# Mutations in a minibinder against the sensor protein FixL

## The starting design

The starting design was a helical minibinder of 94 residues that lay with its first and third helices against the bacterial sensor protein FixL. All structures and changes in binding described here were computed rather than measured.

Target sequence: MNSAMHTKSPIDFEQLVDVIGDAVVISDASGAITLWNPAAARMFGFTPEEALGNSLDLIIPERLRGRHWSGYEKTMATGETRYGHDVLRVPAVHKDGRSLSIAFTVALLHSSGPEQSVTGIVAVIRDETSRFTEERNLRKRLAELEAKSGA

Starting binder sequence: MSVVEQFQFDLLFVNEQLDAELAAAARAGGGDAPALKEAAFERAKAEGRRHKEAHKAELRRLIRENAGSEALRRKYERNMVELDDVFEYAFGRR

Predicted structure:
């Protein structure tokens, strides 16, 4: 039953996910990528053909992978996410090796029926790399101006 | 920007520096690369901890200034837990 949706007419949900400007990534209970929208391809540089069926390790810095998968396994086992709907901010890696700064939220997908076991995790991701670079530059500029006026 | 969001930004800058140091260690180190990478990670973790403790000090000040509001105290206490969670995600041992 899909009664949570309140629409006046049918919606093509595949098209909706395709036009969303933020990356939408789904991974299943094993951690394999099952959805990788056009924004994810633009953001991370991997095509859907390169991403689907592969591990999220593609975009996770190596030093963070153990911690990520520990949390992933716990979420799958308990049906609870530690952060609820809070925005998480972490580094990520582009296909060409450059670092990204991303902000994201997660949601759980459940099986139909009374058991409602967790079958996957949805991440909605925004690239904040330019915002952080700009913020650093502004902080430097303010510090420089304050030093001059105090001299 | 909330204290937790500010800390998340701080850690992103710390991670940017860490990634640069890890890359430099890989280029220069040869057989020394593991030791150089471990040293870089420990420096980053120490810097991240300093940021966390500074934000916690600010939250403790805010709790004292708002002792008459249970709602604000609970908010700031949740923020204290959130700072630990963010730090543990970035630097926790596994």
């Amino acid at each position: 039953m899909n009664s949570a949706m309140h629409t006046k007419s049918p919606i093509d949900f595949e098209q909706l996910v395709d036009v969303i400007g933020d990356a939408v990534v789904i991974s299943d209970a094993s951690g394999a990528i099952t959805l990788w929208n056009p924004a994810a391809a633009r953001m991370f540089g991997f095509t859907p053909e390169e991403a689907l069926g592969n591990s999220l390790d593609l975009i996770i810095p190596e030093r963070l992978r153990g911690r990520h998968w520990s949390g992933y396994e716990k979420t799958m086992a308990t049906g609870e996410t530690r952060y609820g709907h809070d925005v998480l901010r972490v580094p990520a890696v582009h296909k060409d090796g450059r670092s990204l700064s991303i902000a994201f939220t997660v949601a759980l997908l459940h099986s139909s029926g009374p058991e409602q076991s967790v079958t996957g995790i949805v991440a909605v991701i925004r690239d904040e790399t330019s915002r952080f670079t700009e913020e650093r530059n502004l902080r430097k500029r303010l510090a420089e101006l304050e030093a001059k006026s105090g001299a | 920007m909330s204290v937790v969001e500010q800390f998340q930004f701080d850690l992103l800058f710390v991670n940017e520096q860490l990634d640069a140091e890890l890359a430099a260690a890989a280029r220069a180190g040869g057989g020394d690369a593991p030791a150089l990478k471990e040293a870089a990670f420990e420096r980053a973790k120490a810097e991240g901890r300093r940021h966390k403790e500074a934000h916690k000090a600010e939250l403790r000040r805010l709790i004292r200034e708002n002792a008459g509001s249970e709602a604000l105290r609970r908010k700031y206490e949740r923020n204290m837990v959130e700072l630990d969670d963010v730090f543990e995600y970035a630097f926790g041992r596994r």

Helix 1 ran along a surface rich in arginine. Its acidic residues formed salt bridges with the target: E5 with R89 and R131, D10 with R139, E16 with R136, and D19 with R63. Binder Q8 hydrogen-bonded to a target strand and the adjoining loop, while binder F9, L12 and F13 gathered around target F132. On helix 3, D85 paired with target R82, E82 lay near target D86, and Y89 rested on target V90.

## Round 1: Q8I

The Q8I variant, set against the starting design, was predicted to be a far weaker binder. In helix 1, Q8 had hydrogen-bonded to the backbone of target V87 and to target R89, against which it also packed. With isoleucine, the binder could not be placed reliably on the target, plausibly because a branched hydrocarbon side chain can supply neither bond. The mutation was discarded.

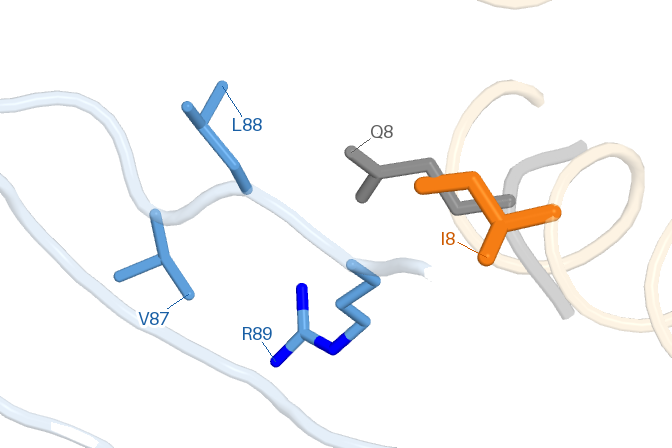
Q8I is shown with the old side chain in gray, the new one in orange, and target V87, L88 and R89 in blue. Only one of the repeated predictions is pictured each time, with dashes for its possible hydrogen bonds; some don't hold up in repeat predictions, and the text doesn't count them.

## Round 2: Q8E

Taken alone, Q8E was also expected to bind far less tightly than the starting design, and it was not kept. No dependable binding arrangement emerged, although an acid might seem suited to target R89. Glutamate has nearly the shape of glutamine but lacks its amide hydrogens, which suggests that donating a hydrogen bond to the target V87 backbone mattered.

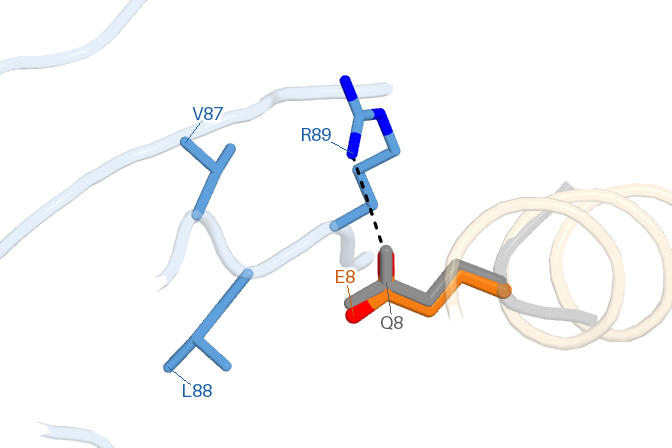
Q8E is shown beside target V87, L88 and R89.

## Round 3: M80V

For the M80V variant, the predicted affinity improved, making it the best design so far. Neither methionine nor valine at this helix 3 position made lasting contact with the target, although binder E16 gained packing against target F132. The smaller side chain may have changed how the binder's helices settled together, but the contacts gave no direct explanation.

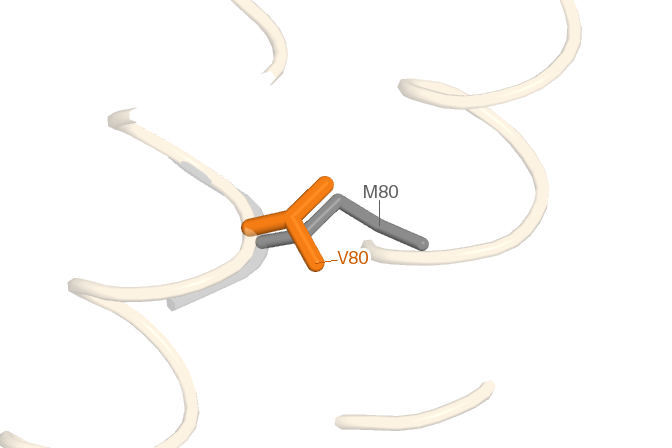
M80V is shown with no target residue near enough to draw.

## Round 4: F9I

Given F9I, the variant was expected to roughly equal the M80V design in binding. In helix 1, F9 had packed against target R89, R131, F132 and E135, whereas isoleucine only grazed that area. Binder E5 lost its salt bridge to target R131, and binder Y89 gained packing on target H68. The aromatic ring appeared dispensable, but the change offered no advantage and was not adopted.

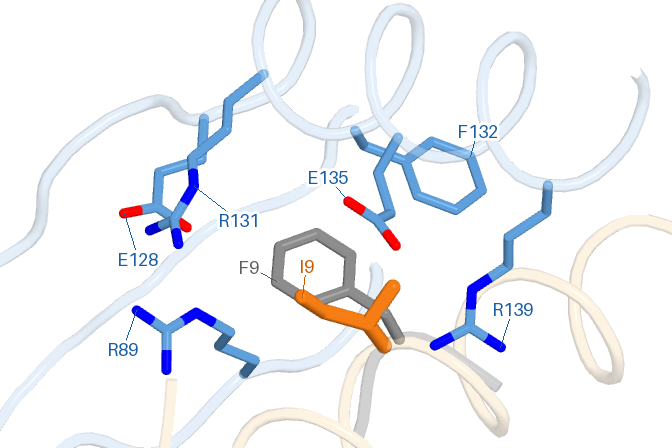
F9I is shown among target R89, R131, F132, E135 and R139.

## Round 5: E5L

The E5L variant, set against the best design so far, was a weaker binder in the prediction and was dropped. Near the start of helix 1, E5 had formed salt bridges with target R89 and R131; uncharged leucine merely brushed target V87 and R89. Binder Q8 and F9 also lost their contacts with target R89, although binder N15 gained one with target P91. The glutamate may therefore have helped position that arginine for its neighbours.

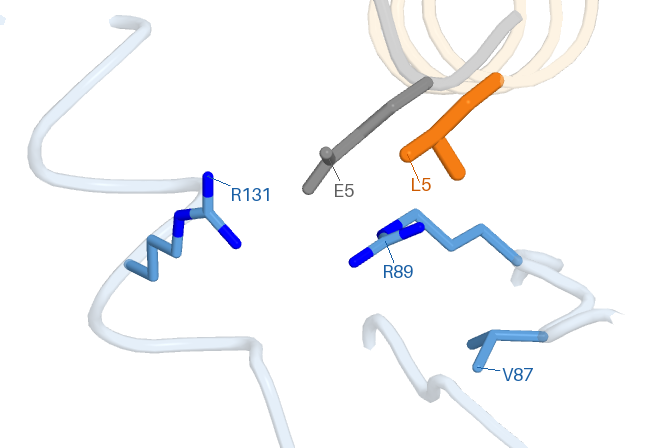
E5L is shown with target V87, R89 and R131.

## Round 6: F9D

Taken alone, F9D was predicted to bind about as tightly as the best design so far. Aspartate exchanged the ring's broad packing for a salt bridge with target R131. Binder E5 lost its own bridge to that arginine and binder Q8 lost its hydrogen bonds, while binder Y89 gained packing on target R67 and H68. These gains and losses may have offset one another, and F9 was retained.

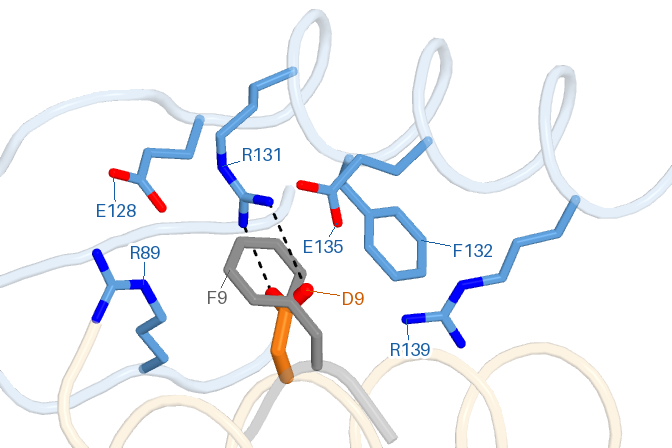
F9D is shown among target R89, E128, R131, F132 and E135.

## Round 7: D19Y

For the D19Y variant, the computed affinity declined steeply, and the mutation was rejected. Further along helix 1, D19 had formed a salt bridge with target R63. With the bulky, neutral tyrosine, the binder's position became uncertain, suggesting that the charge pair helped anchor this end of the interface.

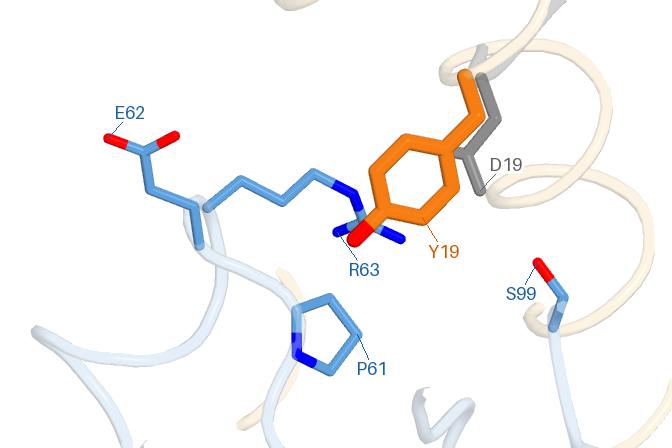
D19Y is shown near target P61, E62, R63 and S99.

## Round 8: L12F

Given L12F, the variant was expected to fall short of the best design so far in binding. From helix 1, L12 had fitted against target R89, V90 and F132. Phenylalanine still met target F132 but otherwise shifted to target S101 and T129. New contacts appeared elsewhere, including a hydrogen bond from binder D19 to target S99, yet binder Q8 lost its hydrogen bonds and binder E5 its packing on target R89. The larger ring probably disturbed the fit along the target strand, and leucine stayed.

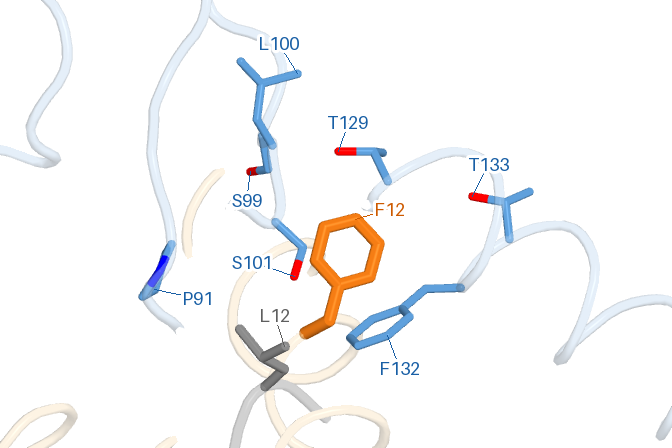
L12F is shown with target P91, S101, T129 and F132.

## Round 9: L18K

The L18K variant, set against the best design so far, was modelled as a much weaker binder and was discarded. In helix 1, L18 had packed against target R63, the arginine also held by binder N15 and D19. The lysine variant had no reliable placement on the target. A likely reason is that a nonpolar support had given way to a positive charge that repelled the arginine.

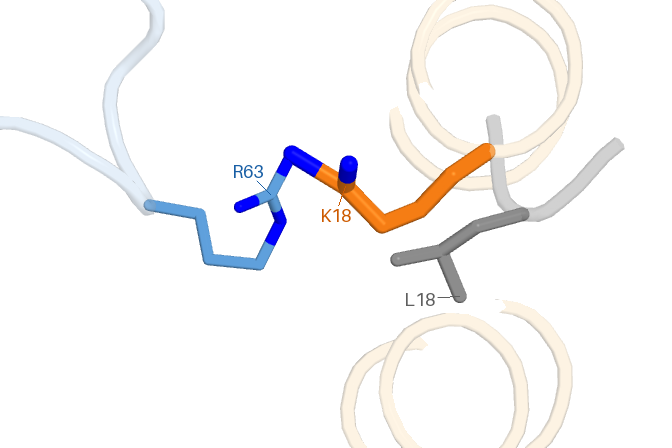
L18K is shown next to target R63.

## Round 10: D85A

On its own, D85A was expected to leave binding about as tight as in the best design so far. On helix 3, D85 had paired with target R82 and packed against it and target Y83. Alanine kept only a faint contact with the tyrosine, so this salt bridge seemed to contribute little. The mutation was not carried forward.

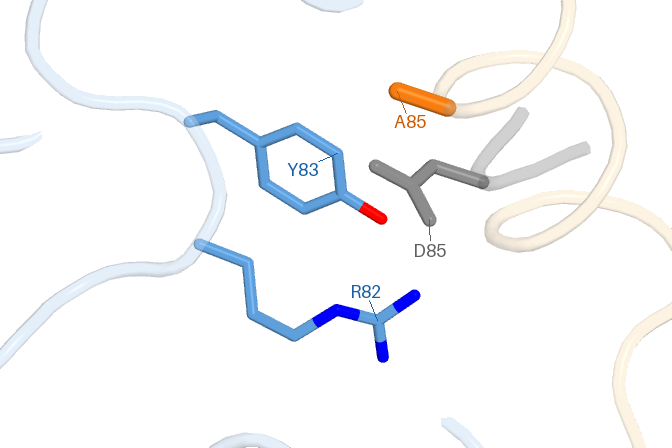
D85A is shown with target R82 and Y83.

## Round 11: Q8E

For Q8E, now made in the M80V design, the predicted affinity again declined sharply. Glutamine had held the same hydrogen bonds to target V87 and R89, and glutamate again left the complex without a trustworthy arrangement. The preference for the neutral amide thus held in both backgrounds, and Q8 remained.

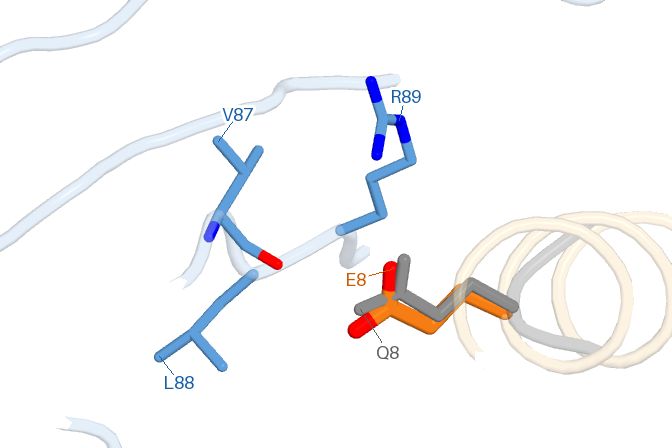
The Q8E variant is laid onto the earlier design's pose, beside target V87, L88 and R89.

## Round 12: A25I

Given A25I, the variant was expected to surpass the best design so far in binding, and the mutation was carried forward with M80V. This helix 1 position had no persistent contact with the target before or after, so the interface did not explain the gain. A larger hydrophobic side chain may have improved packing within the binder.

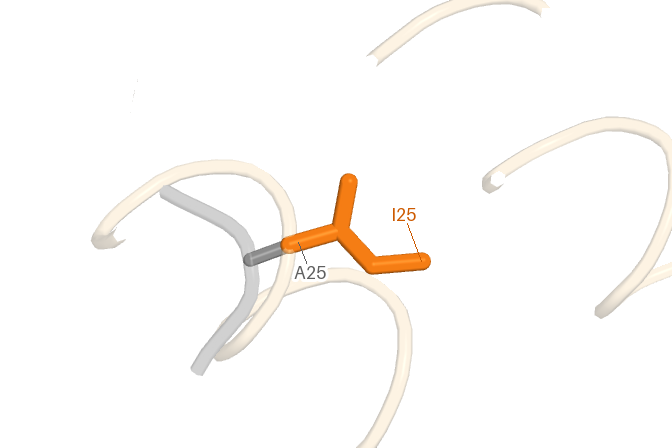
A25I is shown with no target residue close enough to appear.

## Round 13: Q8M

The Q8M variant, set against M80V+A25I, was predicted to be a weaker binder and was not kept. Methionine packed on target L88 and R89 but made neither of glutamine's hydrogen bonds. Binder L12 traded contact with target R89 for target P91, and binder E16 gained packing on target R136. A flexible, neutral chain seemed better tolerated than isoleucine or glutamate had been, although packing apparently could not replace the amide.

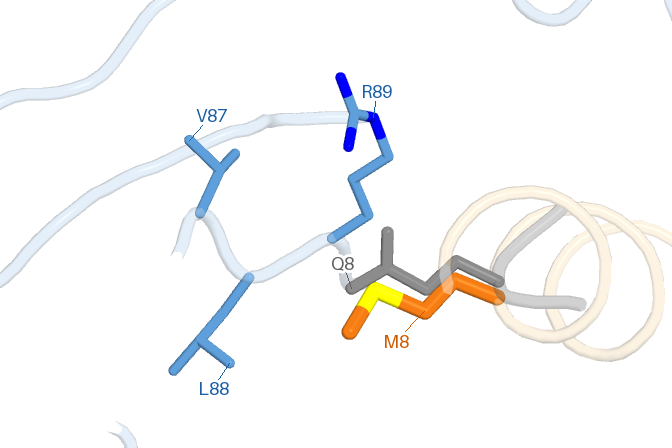
Q8M is shown against target V87, L88 and R89.

## Round 14: D85R

Taken alone, D85R was computed to bind about as tightly as the best design so far. Reversing the charge replaced the salt bridge to target R82 and the packing on target Y83 with a bridge to target D86. This target loop offered a partner for either charge, and the alanine result suggested that neither pairing was needed. D85 was left in place.

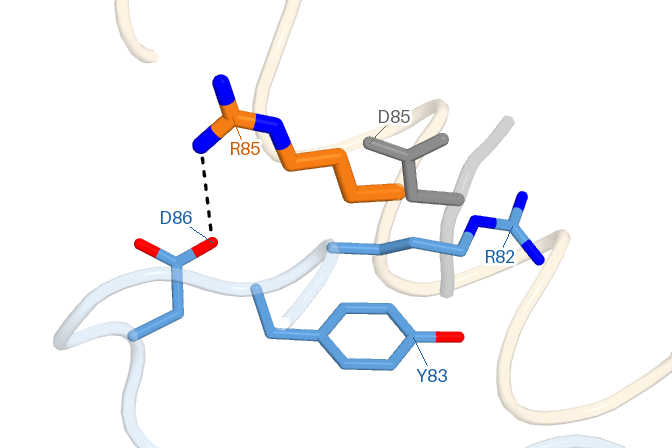
D85R is shown with target R82, Y83 and D86.

## Round 15: L12R

For the L12R variant, the modelled affinity declined greatly, and the mutation was rejected. Arginine kept contact with target F132 but left target R89 and V90, instead lying against target P91 and S101 and hydrogen-bonding to target S99 and S101. Binder G92 also gained a backbone hydrogen bond to target R67. These bonds probably could not repay the cost of putting a long, charged side chain in a largely nonpolar site. Like phenylalanine, arginine had lost leucine's fit against the strand.

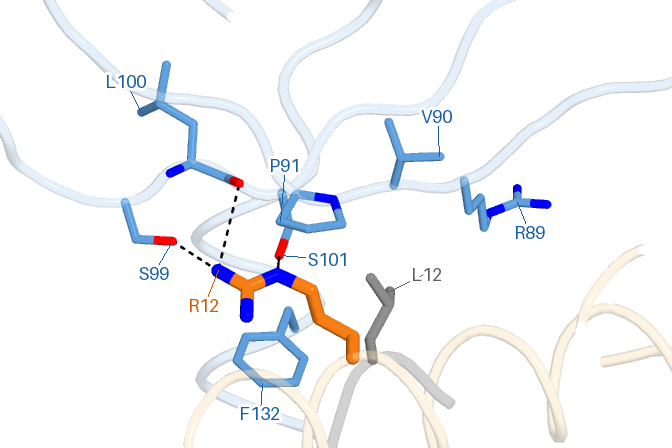
L12R is shown among target R89, V90, P91, S99, S101 and F132.

## Round 16: E82F

Given E82F, the variant was expected to bind better than the best design so far, and the mutation joined M80V+A25I. On helix 3, E82 had placed a negative charge close to that of target D86. Phenylalanine instead packed against target Y83, D86 and L88, while binder L12 gained contact with target P91 and binder E16 with target R136. Both the relief of repulsion and the added nonpolar contact probably helped, although this mutation could not separate them.

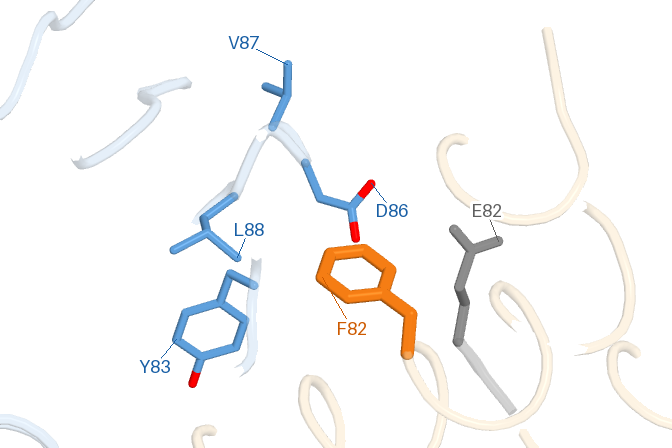
E82F is shown beside target Y83, D86, V87 and L88.

## Round 17: A90E

The A90E variant, set against the best design so far, was a weaker predicted binder and was dropped. Near the end of helix 3, A90 had made a backbone hydrogen bond to target R67. Glutamate lost it and only skimmed target L64, R89 and V90, although binder N15 gained packing on target P91. The larger, charged side chain may have fitted poorly beside the nonpolar residues, with no salt bridge to compensate.

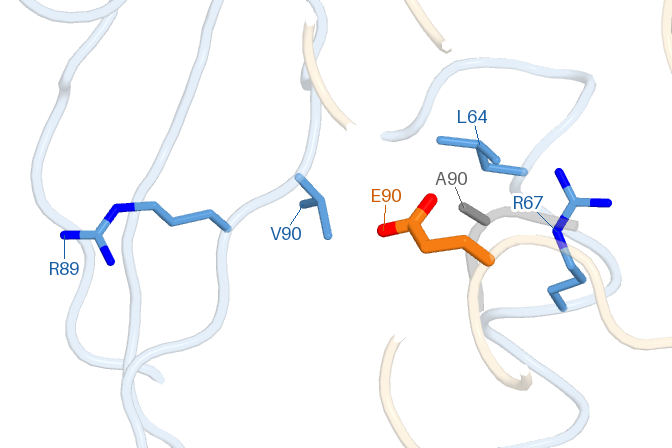
A90E is shown near target L64, R67, R89 and V90.

## The design carrying M80V+A25I+E82F

The best design overall was M80V+A25I+E82F. It had a confidently modelled interface and was predicted to bind far better than the starting design.

Final binder sequence: MSVVEQFQFDLLFVNEQLDAELAAIARAGGGDAPALKEAAFERAKAEGRRHKEAHKAELRRLIRENAGSEALRRKYERNVVFLDDVFEYAFGRR

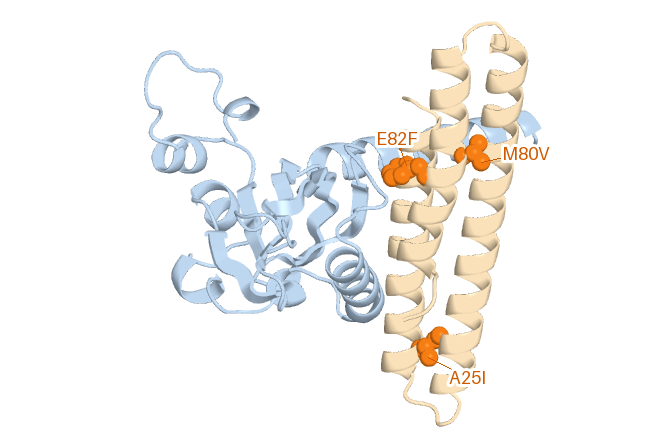
The whole final complex is shown with the target in pale blue, the binder in pale orange, and the side chains that differ from the start as orange spheres.

## What the predictions favored

Helix 1 carried most of the interface. The predictions favored acids at binder positions 5 and 19 to meet target arginines, glutamine at 8 to hydrogen-bond with target V87 and R89, leucine at 12 between the target strand and F132, and leucine at 18 against target R63. On helix 3, they favored phenylalanine at 82 against target Y83 and L88, and the small alanine at 90, where the backbone approached target R67. Valine at 80 and isoleucine at 25 were preferred without steadily touching the target, whereas binder positions 9 and 85 tolerated very different side chains.

The changes to avoid were replacing the amide at binder position 8, exchanging the acids at 5 or 19 for bulky neutral residues, enlarging or charging position 12, and placing a positive charge at 18. Although the target surface was rich in arginine, the predictions did not favor negative charge everywhere: glutamate was disfavored at binder positions 8, 82 and 90.